Nanobody mutations against a Clostridium AadA domain protein

The target is an adenylyltransferase AadA C-terminal domain-containing protein from Clostridium: MYFDISNAREEIIELRMYTILNLCRVLYYLKENVICSKKEGGQWACSNLPKEYIKTVEKALNCYEKGEEANFNEKGLVNFADFIMNNIDNYFNSEVK

The starting binder is a 118-residue nanobody: EVQLVESGGGLVQPGGSLRLSCTASGMLDGMTIMGWYRQAPGNQRELAATILSNGFAIYADSVKGRFTISRDKNTVYLQMNSLKPEDTAVYYCHLVIWQDSDDVYEYWGQGTQVTVSS

Predicted starting complex, target first:
């Protein structure tokens, strides 16, 4: 899912936070068959993902919960998205382990 | 209420091809996954392929390089090439919708039989 809201700074920031947390929800559902909120998905990710990705999720949670602006660099977002998608692949291909 | 309409199954010889399609009737609002799971007799249901609304596709290792999943709005397609007897199964269309309201809905198709036999 991807939106191009070119003229609204707060909407662009919200879209990036939204994408991060929704990817966490997808991963949580696929790994544990748990239906969760954006907050719960982010919290699960902070407890279950490698530490290099936790900072990105924590930033997204802070923005979501507090309504604060945050700067997400594009490389960090792409790296996080790539990690989640690869982890989803690994889940489906290594479910016995 | 969303309904899934599947088509494209059948009987084919080894090495043959089939194309499955599944259309979701109704409004798909939110982030979605659409895809196909399969279940052979005596086995558990397993993923064959799935695709997110942004076009990212995920395949089981057993079908990589032979199956291609694609999506056009509410319709998902599975192009199955180089079919093997091991691909014989009932294929189920699968849809999950994550709405902005934190609601999540999951739907399954009725299944379509794919039989690969000489």
């Amino acid at each position: 899912m991807y939106f191009d809201i070119s003229n609204a700074r707060e909407e662009i920031i919200e879209l990036r936070m939204y994408t991060i947390l929704n990817l966490c929800r997808v991963l949580y559902y696929l790994k544990e068959n748990v239906i969760c909120s954006k907050k719960e998905g982010g919290q699960w990710a902070c407890s279950n993902l490698p530490k290099e990705y936790i900072k990105t999720v924590e930033k997204a949670l802070n923005c979501y919960e507090k309504g604060e602006e945050a700067n997400f660099n594009e490389k960090g977002l792409v790296n996080f998205a790539d990690f989640i998608m690869n982890n989803i692949d690994n889940y489906f291909n290594s479910e016995v382990k | 209420e969303v309904q899934l309409v599947e088509s494209g199954g059948g009987l084919v010889q080894p090495g043959g091809s089939l194309r499955l399609s599944c259309t979701a009737s109704g409004m798909l609002d939110g982030m979605t996954i659409m895809g196909w799971y399969r279940q052979a007799p005596g086995n558990q249901r397993e993923l064959a392929a799935t695709i997110l609304s942004n076009g990212f596709a995920i395949y089981a290792d057993s079908v990589k390089g032979r199956f291609t999943i694609s999506r056009d709005k509410n319709t998902v397609y599975l192009q199955m090439n180089s079919l093997k007897p091991e691909d014989t199964a009932v294929y189920y269309c699968h849809l999950v919708i994550w709405q902005d309201s934190d609601d999540v809905y999951e739907y399954w198709g009725q299944g379509t039989q794919v039989t690969v036999s000489s």

The site is mostly helical. The target's Asn22, Arg25, Val26 and Tyr29 face the binder's CDR1 and CDR3, its Ile35, Ser37 and Lys38 meet CDR3, and its Met85, Ile88 and Phe92 meet CDR2. Every structure and binding outcome here is predicted, and none is measured.

Numbering runs sequentially along each chain, without an antibody scheme. Residues belong to the binder unless marked as the target's. Each variant is compared with the baseline, the best design so far.

1. The variant with Met31 to Arg and Ser53 to Leu is predicted to be affinity-lowering. Met31 in CDR1 rests against target Asn22 and Val26, while Ser53 in CDR2 has no stable contact. The variant cannot be placed reliably, so neither mutation can be singled out.

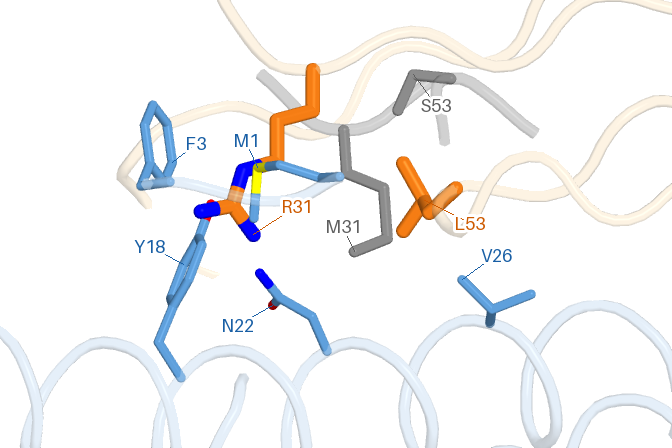
Met31 to Arg and Ser53 to Leu, overlaid on the earlier pose near target Asn22 and Val26, with old side chains gray, new ones orange and target residues blue. These views use one predicted model apiece and draw its polar contacts as dashes; the text follows the consensus of the predictions, so the two can differ.

2. The model suggests that Ile33 to Leu leaves affinity higher than before. This CDR1 isoleucine only grazes target Val26, whereas leucine settles against target Leu30 as the pose shifts. Branching farther from the backbone may suit this nonpolar patch. The variant becomes the baseline.

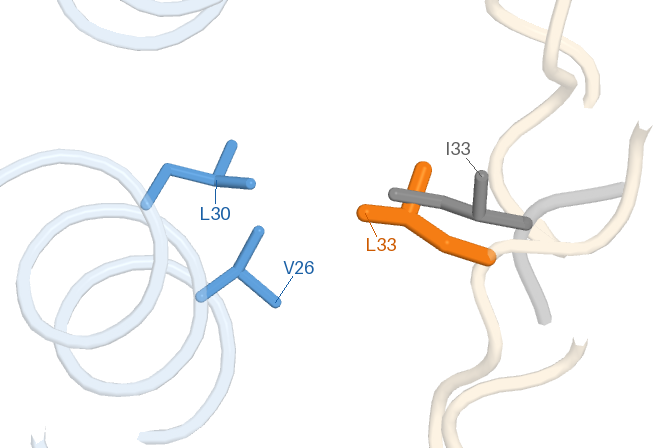
Ile33 to Leu, with target Val26 and Leu30.

3. If Met31 to Ile and Trp98 to Phe are introduced, binding is expected to weaken. Met31 now touches target Asn22, Leu23 and Val26, and isoleucine gives up Val26. In CDR3, phenylalanine keeps tryptophan's contacts with target Arg25, Val26 and Tyr29. Either mutation could be responsible.

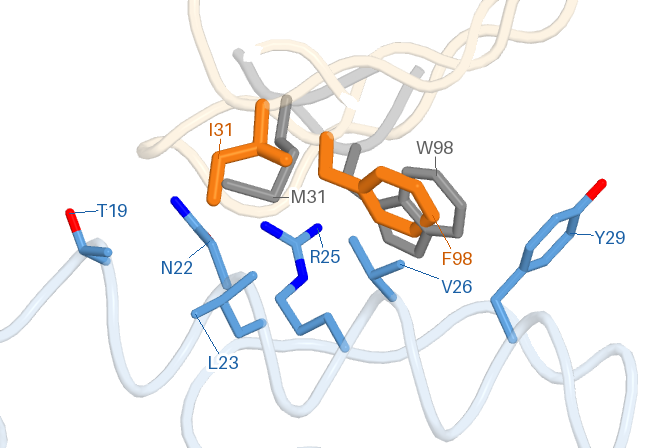
Met31 to Ile and Trp98 to Phe, with target Asn22, Leu23, Arg25, Val26 and Tyr29.

4. For Asn54 to Asp with Ile58 to Ala, both in CDR2, predicted binding is down. Position 54 loses a faint contact with target Met85. Ile58 lies against target Ile88 and Phe92, while alanine only brushes that region. Lost hydrophobic contact is a plausible cause, though it is not isolated.

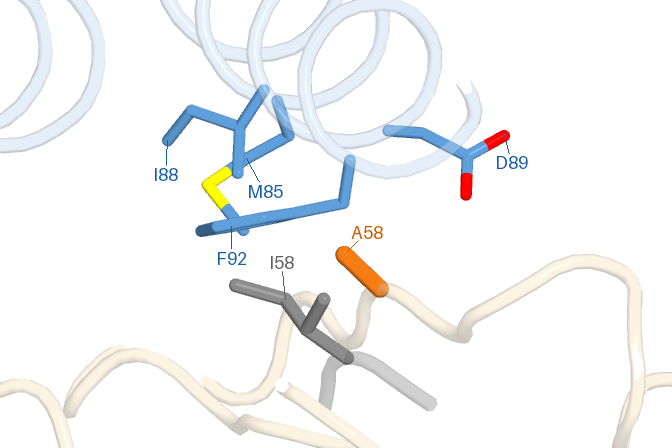
Ile58 to Ala, with target Met85, Ile88, Asp89 and Phe92.

5. The Trp98 to Ile variant is predicted to be strongly affinity-lowering. Tryptophan spans target Arg25, Val26 and Tyr29, and with isoleucine no dependable pose emerges. A short, branched side chain probably cannot cover the surface that an aromatic ring does.

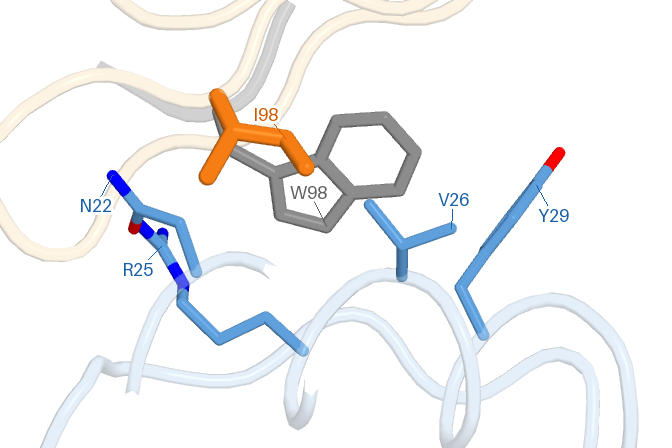
Trp98 to Ile, with target Arg25, Val26 and Tyr29.

6. The model suggests that Asp100 to Arg with Ser101 to Ala, in CDR3, leaves affinity about where it was. Arginine trades a hydrogen bond to target Asn22 for contact with target Tyr18, and both new residues bond to target Lys38 through their backbones. Gains and losses elsewhere may also cancel. The baseline stays.

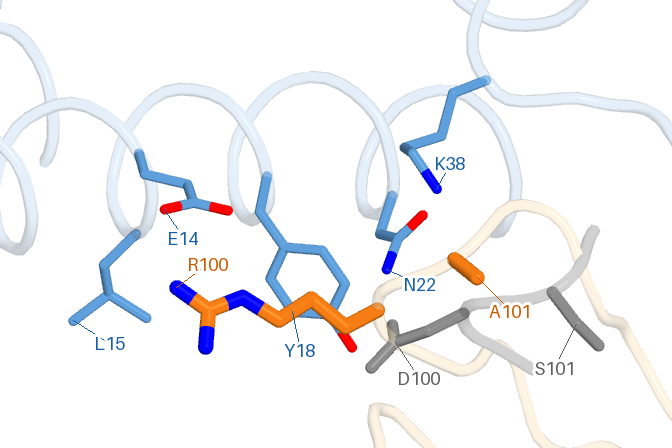
Asp100 to Arg and Ser101 to Ala, with target Tyr18, Asn22 and Lys38.

7. If Val96 to Phe and Asp103 to Phe enter CDR3, binding is expected to weaken sharply. Val96 sits against target Tyr29, and Asp103 just reaches target Arg25. The variant has no trustworthy pose. The added rings may crowd the interface or disturb the loop.

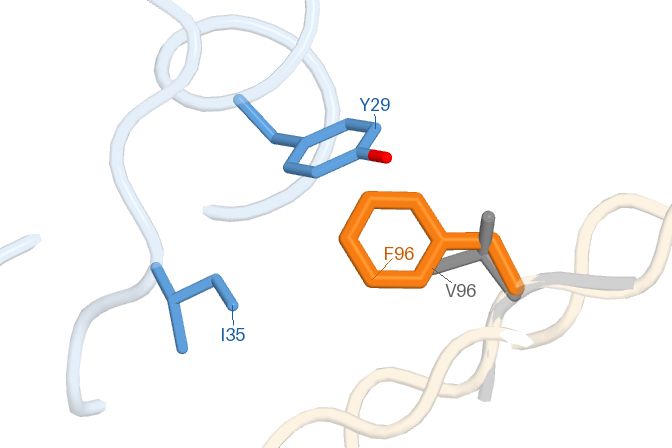
Val96 to Phe, overlaid on the earlier pose, with target Tyr29 and Ile35.

8. For Phe56 to His, predicted binding is up. Both rings lie against target Met85, but histidine also hydrogen-bonds to target Asp89, which likely suits a place where nonpolar and acidic surfaces meet. Leu33 and His94 gain contact with target Tyr29, while Tyr59 and Asp61 lose backbone bonds to target Asn93. This is the new baseline.

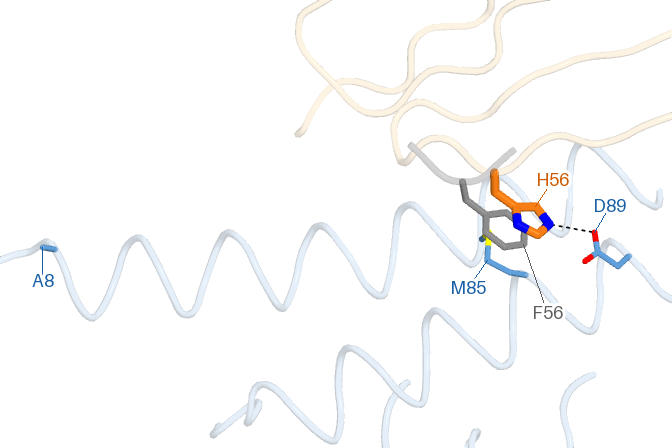
Phe56 to His, with target Met85 and Asp89.

9. The variant with Met31 to Ile alone is predicted to be affinity-lowering. Isoleucine keeps target Asn22 but loses Leu23 and Val26, probably for lack of reach. This mutation could therefore account for the result in variant 3.

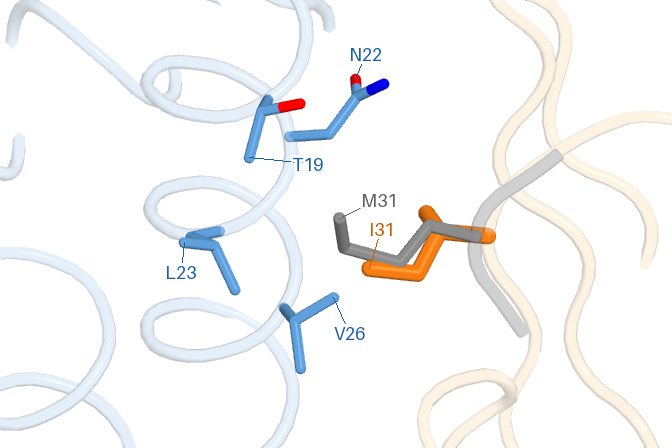
Met31 to Ile, with target Asn22, Leu23 and Val26.

10. The model suggests that Met31 to Leu leaves affinity lower than before. Leucine holds target Asn22 and Val26 but misses Leu23, and Asp61 loses contact with target Asn93. Methionine's flexible, unbranched chain seems to follow this helix better than either branched substitute.

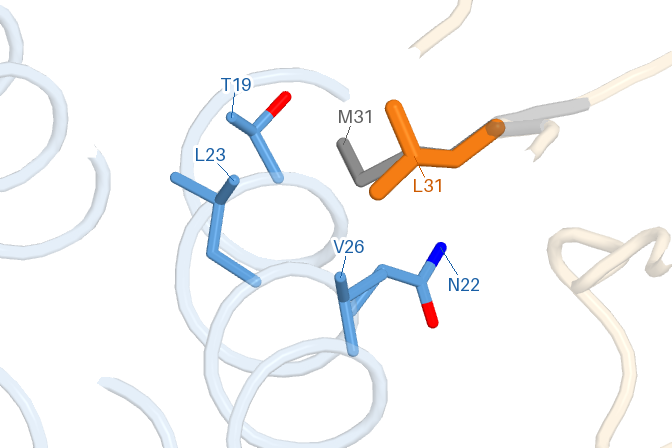
Met31 to Leu, with target Asn22, Leu23 and Val26.

11. If Leu52 to Lys is introduced, binding is expected to weaken greatly. This CDR2 leucine bridges target Val26 and Met85, and the lysine variant cannot be positioned with confidence. Burying a charge between nonpolar side chains is the likely cost.

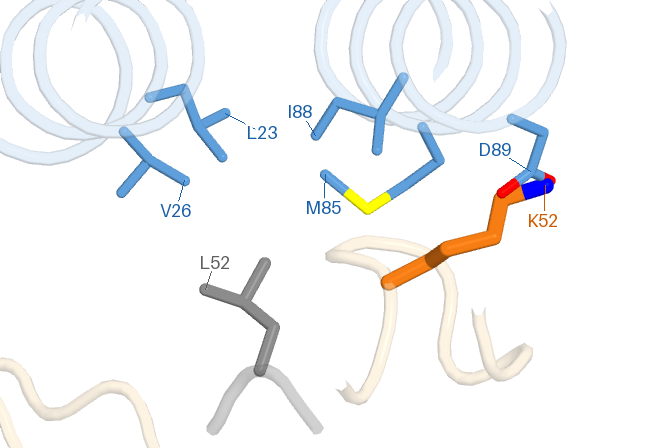
Leu52 to Lys, overlaid on the earlier pose, with target Val26 and Met85.

12. For Ala57 to Val with Ser101 to Pro, predicted binding is up. Position 57 in CDR2 still only skims target Asp89, and proline keeps the backbone bond to target Lys38. The salt bridge to that lysine passes from Asp102 to Asp100, which loses its own backbone bond there. Proline may stiffen the loop usefully, but its share is not isolated. Both mutations join the baseline.

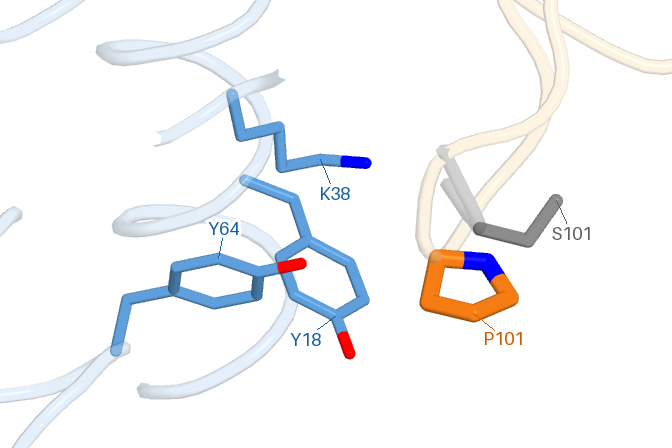
Ser101 to Pro, with target Tyr18, Lys38 and Tyr64.

13. The variant with Val57 to Phe and Pro101 to Leu is predicted to be affinity-lowering. Both positions keep their contacts, but the salt bridge to target Lys38 returns to Asp102. Asp100 loses its hydrogen bond to target Asn22, and Asp61 its bond to target Ser94. This fits a loop-shaping role for proline, although Phe57 may contribute.

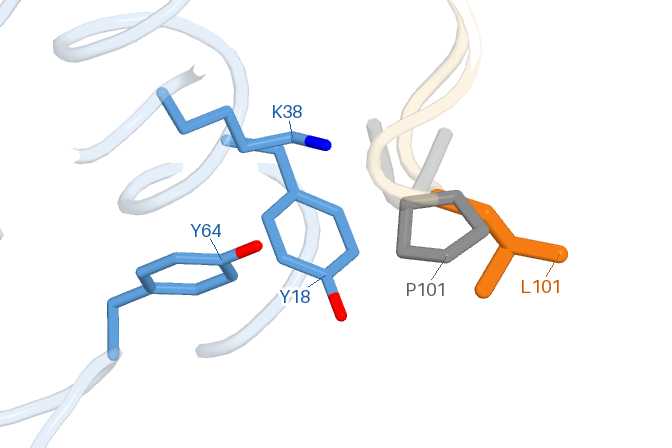
Pro101 to Leu, with target Tyr18, Lys38 and Tyr64.

14. The model suggests that Met31 to Tyr with Asp102 to Gln leaves affinity far lower. Tyrosine touches the same target residues as methionine. Glutamine retains target Ser37 but drops the hydrogen bonds to target Arg25, Lys38 and Tyr64. Leu33 and Leu52 also lose hydrophobic contacts. Tyrosine's bulk, the missing negative charge or both could be the cause.

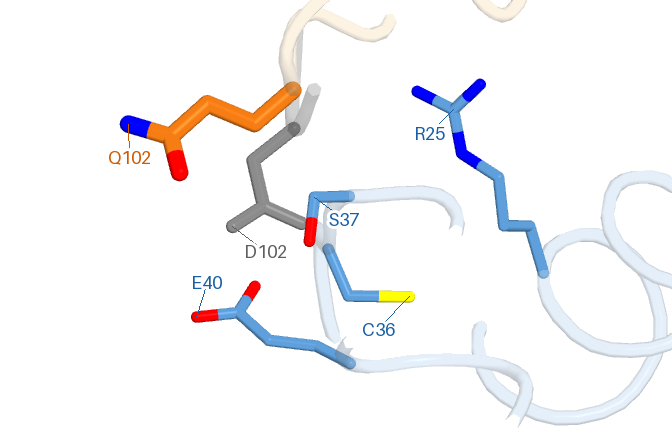
Asp102 to Gln, with the old binder overlaid on the new pose near target Arg25 and Ser37.

15. If His56 to Phe is introduced, binding is expected to weaken sharply. This reversal keeps target Met85 but removes the hydrogen bond to target Asp89. Contacts with target Asn93 return, while those of Asp61 with target Ser94 and Asp100 with target Asn22 disappear. The polar ring appears to help set the whole pose.

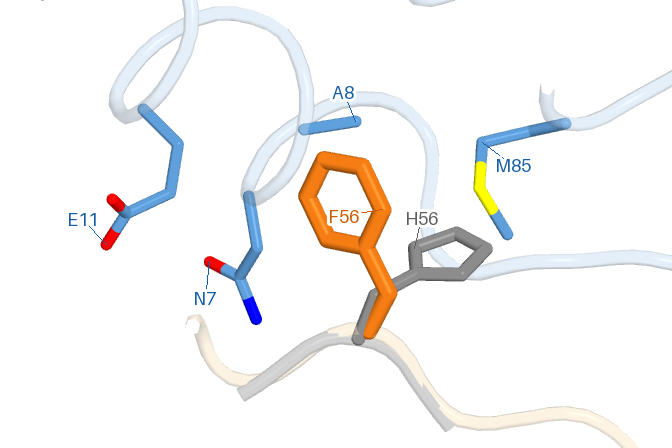
His56 to Phe, with the old binder overlaid on the new pose near target Met85.

16. For His56 to Gln, predicted binding is far down. Glutamine touches target Met85 but makes no bond to target Asp89, and Asp61 again loses target Ser94. Polarity alone seems insufficient, since histidine's ring probably holds its donor in the needed orientation.

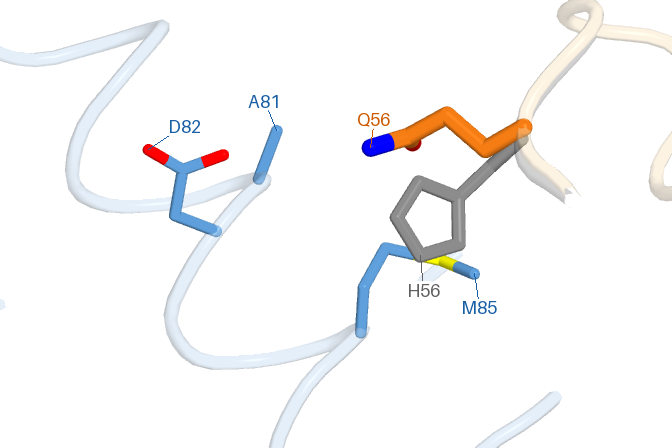
His56 to Gln, with the old binder overlaid on the new pose near target Asp82 and Met85.

17. The variant with Pro101 to Ala and Val104 to Phe is predicted to be affinity-lowering. In CDR3, phenylalanine adds target Tyr29 to valine's contact with target Ile35. Alanine loses the backbone bond to target Lys38, and Asp100 swaps its salt bridge there for a backbone bond. Losing proline again coincides with losing that bridge, though again in a paired change.

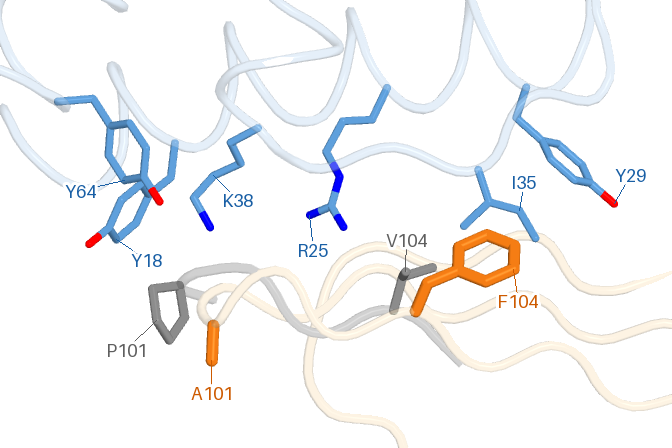
Pro101 to Ala and Val104 to Phe, with target Tyr29, Ile35 and Lys38.

18. The model suggests that Val96 to Ile with Asp102 to Glu leaves affinity higher than before. Isoleucine keeps target Tyr29 and adds Ile35. Glutamate replaces a backbone bond to target Arg25 with a salt bridge, keeps the hydrogen bonds to the target's Lys38 backbone and Tyr64, and lies against both instead of Ser37. Each side chain gains a carbon, and either extension may help. Both are carried forward.

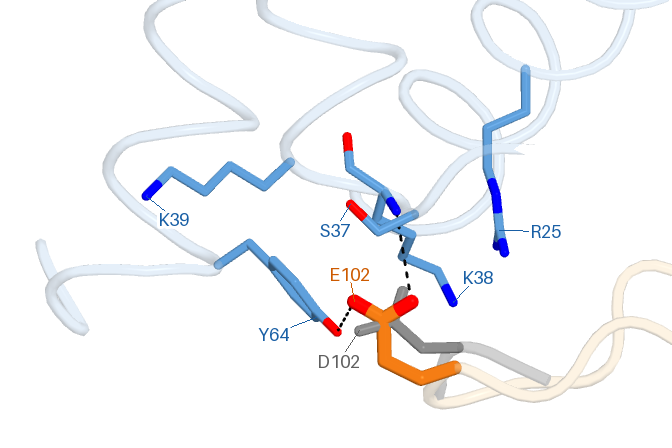
Asp102 to Glu, with target Arg25, Ser37, Lys38 and Tyr64.

The best design is variant 18, predicted to bind far better than the start, with a confidently modelled interface. It carries Leu33, His56, Val57, Ile96, Pro101 and Glu102: EVQLVESGGGLVQPGGSLRLSCTASGMLDGMTLMGWYRQAPGNQRELAATILSNGHVIYADSVKGRFTISRDKNTVYLQMNSLKPEDTAVYYCHLIIWQDPEDVYEYWGQGTQVTVSS

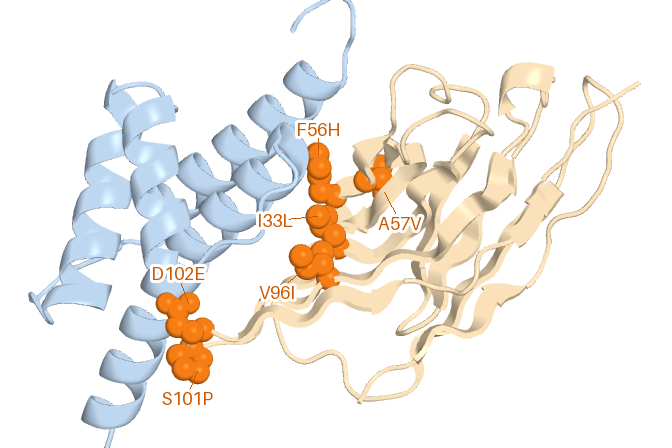
The final complex, with the target pale blue, the binder pale orange and side chains that differ from the start as orange spheres.

The predictions favor close-fitting hydrophobic side chains over the target's helices: flexible Met31 along target Asn22, Leu23 and Val26, Leu33 against target Tyr29 and Leu30, Leu52 between target Val26 and Met85, and aromatic Trp98 across target Arg25, Val26 and Tyr29. They also favor histidine at 56, which both touches target Met85 and bonds to target Asp89.

With less certainty, because these positions changed only in pairs, they favor Ile58 against target Ile88 and Phe92, Ile96 against target Tyr29 and Ile35, and proline at 101. Glu102 and Asp100 flank that proline and pair with target Arg25 and Lys38, although an earlier baseline tolerates Arg100 together with Ala101.

The changes to avoid, on these predictions, are branched side chains at 31, lysine at 52, phenylalanine or glutamine at 56, and isoleucine in place of the ring at 98. Large rings at 31 or 96 and loss of the acid at 102 also call for caution, though none is tested alone.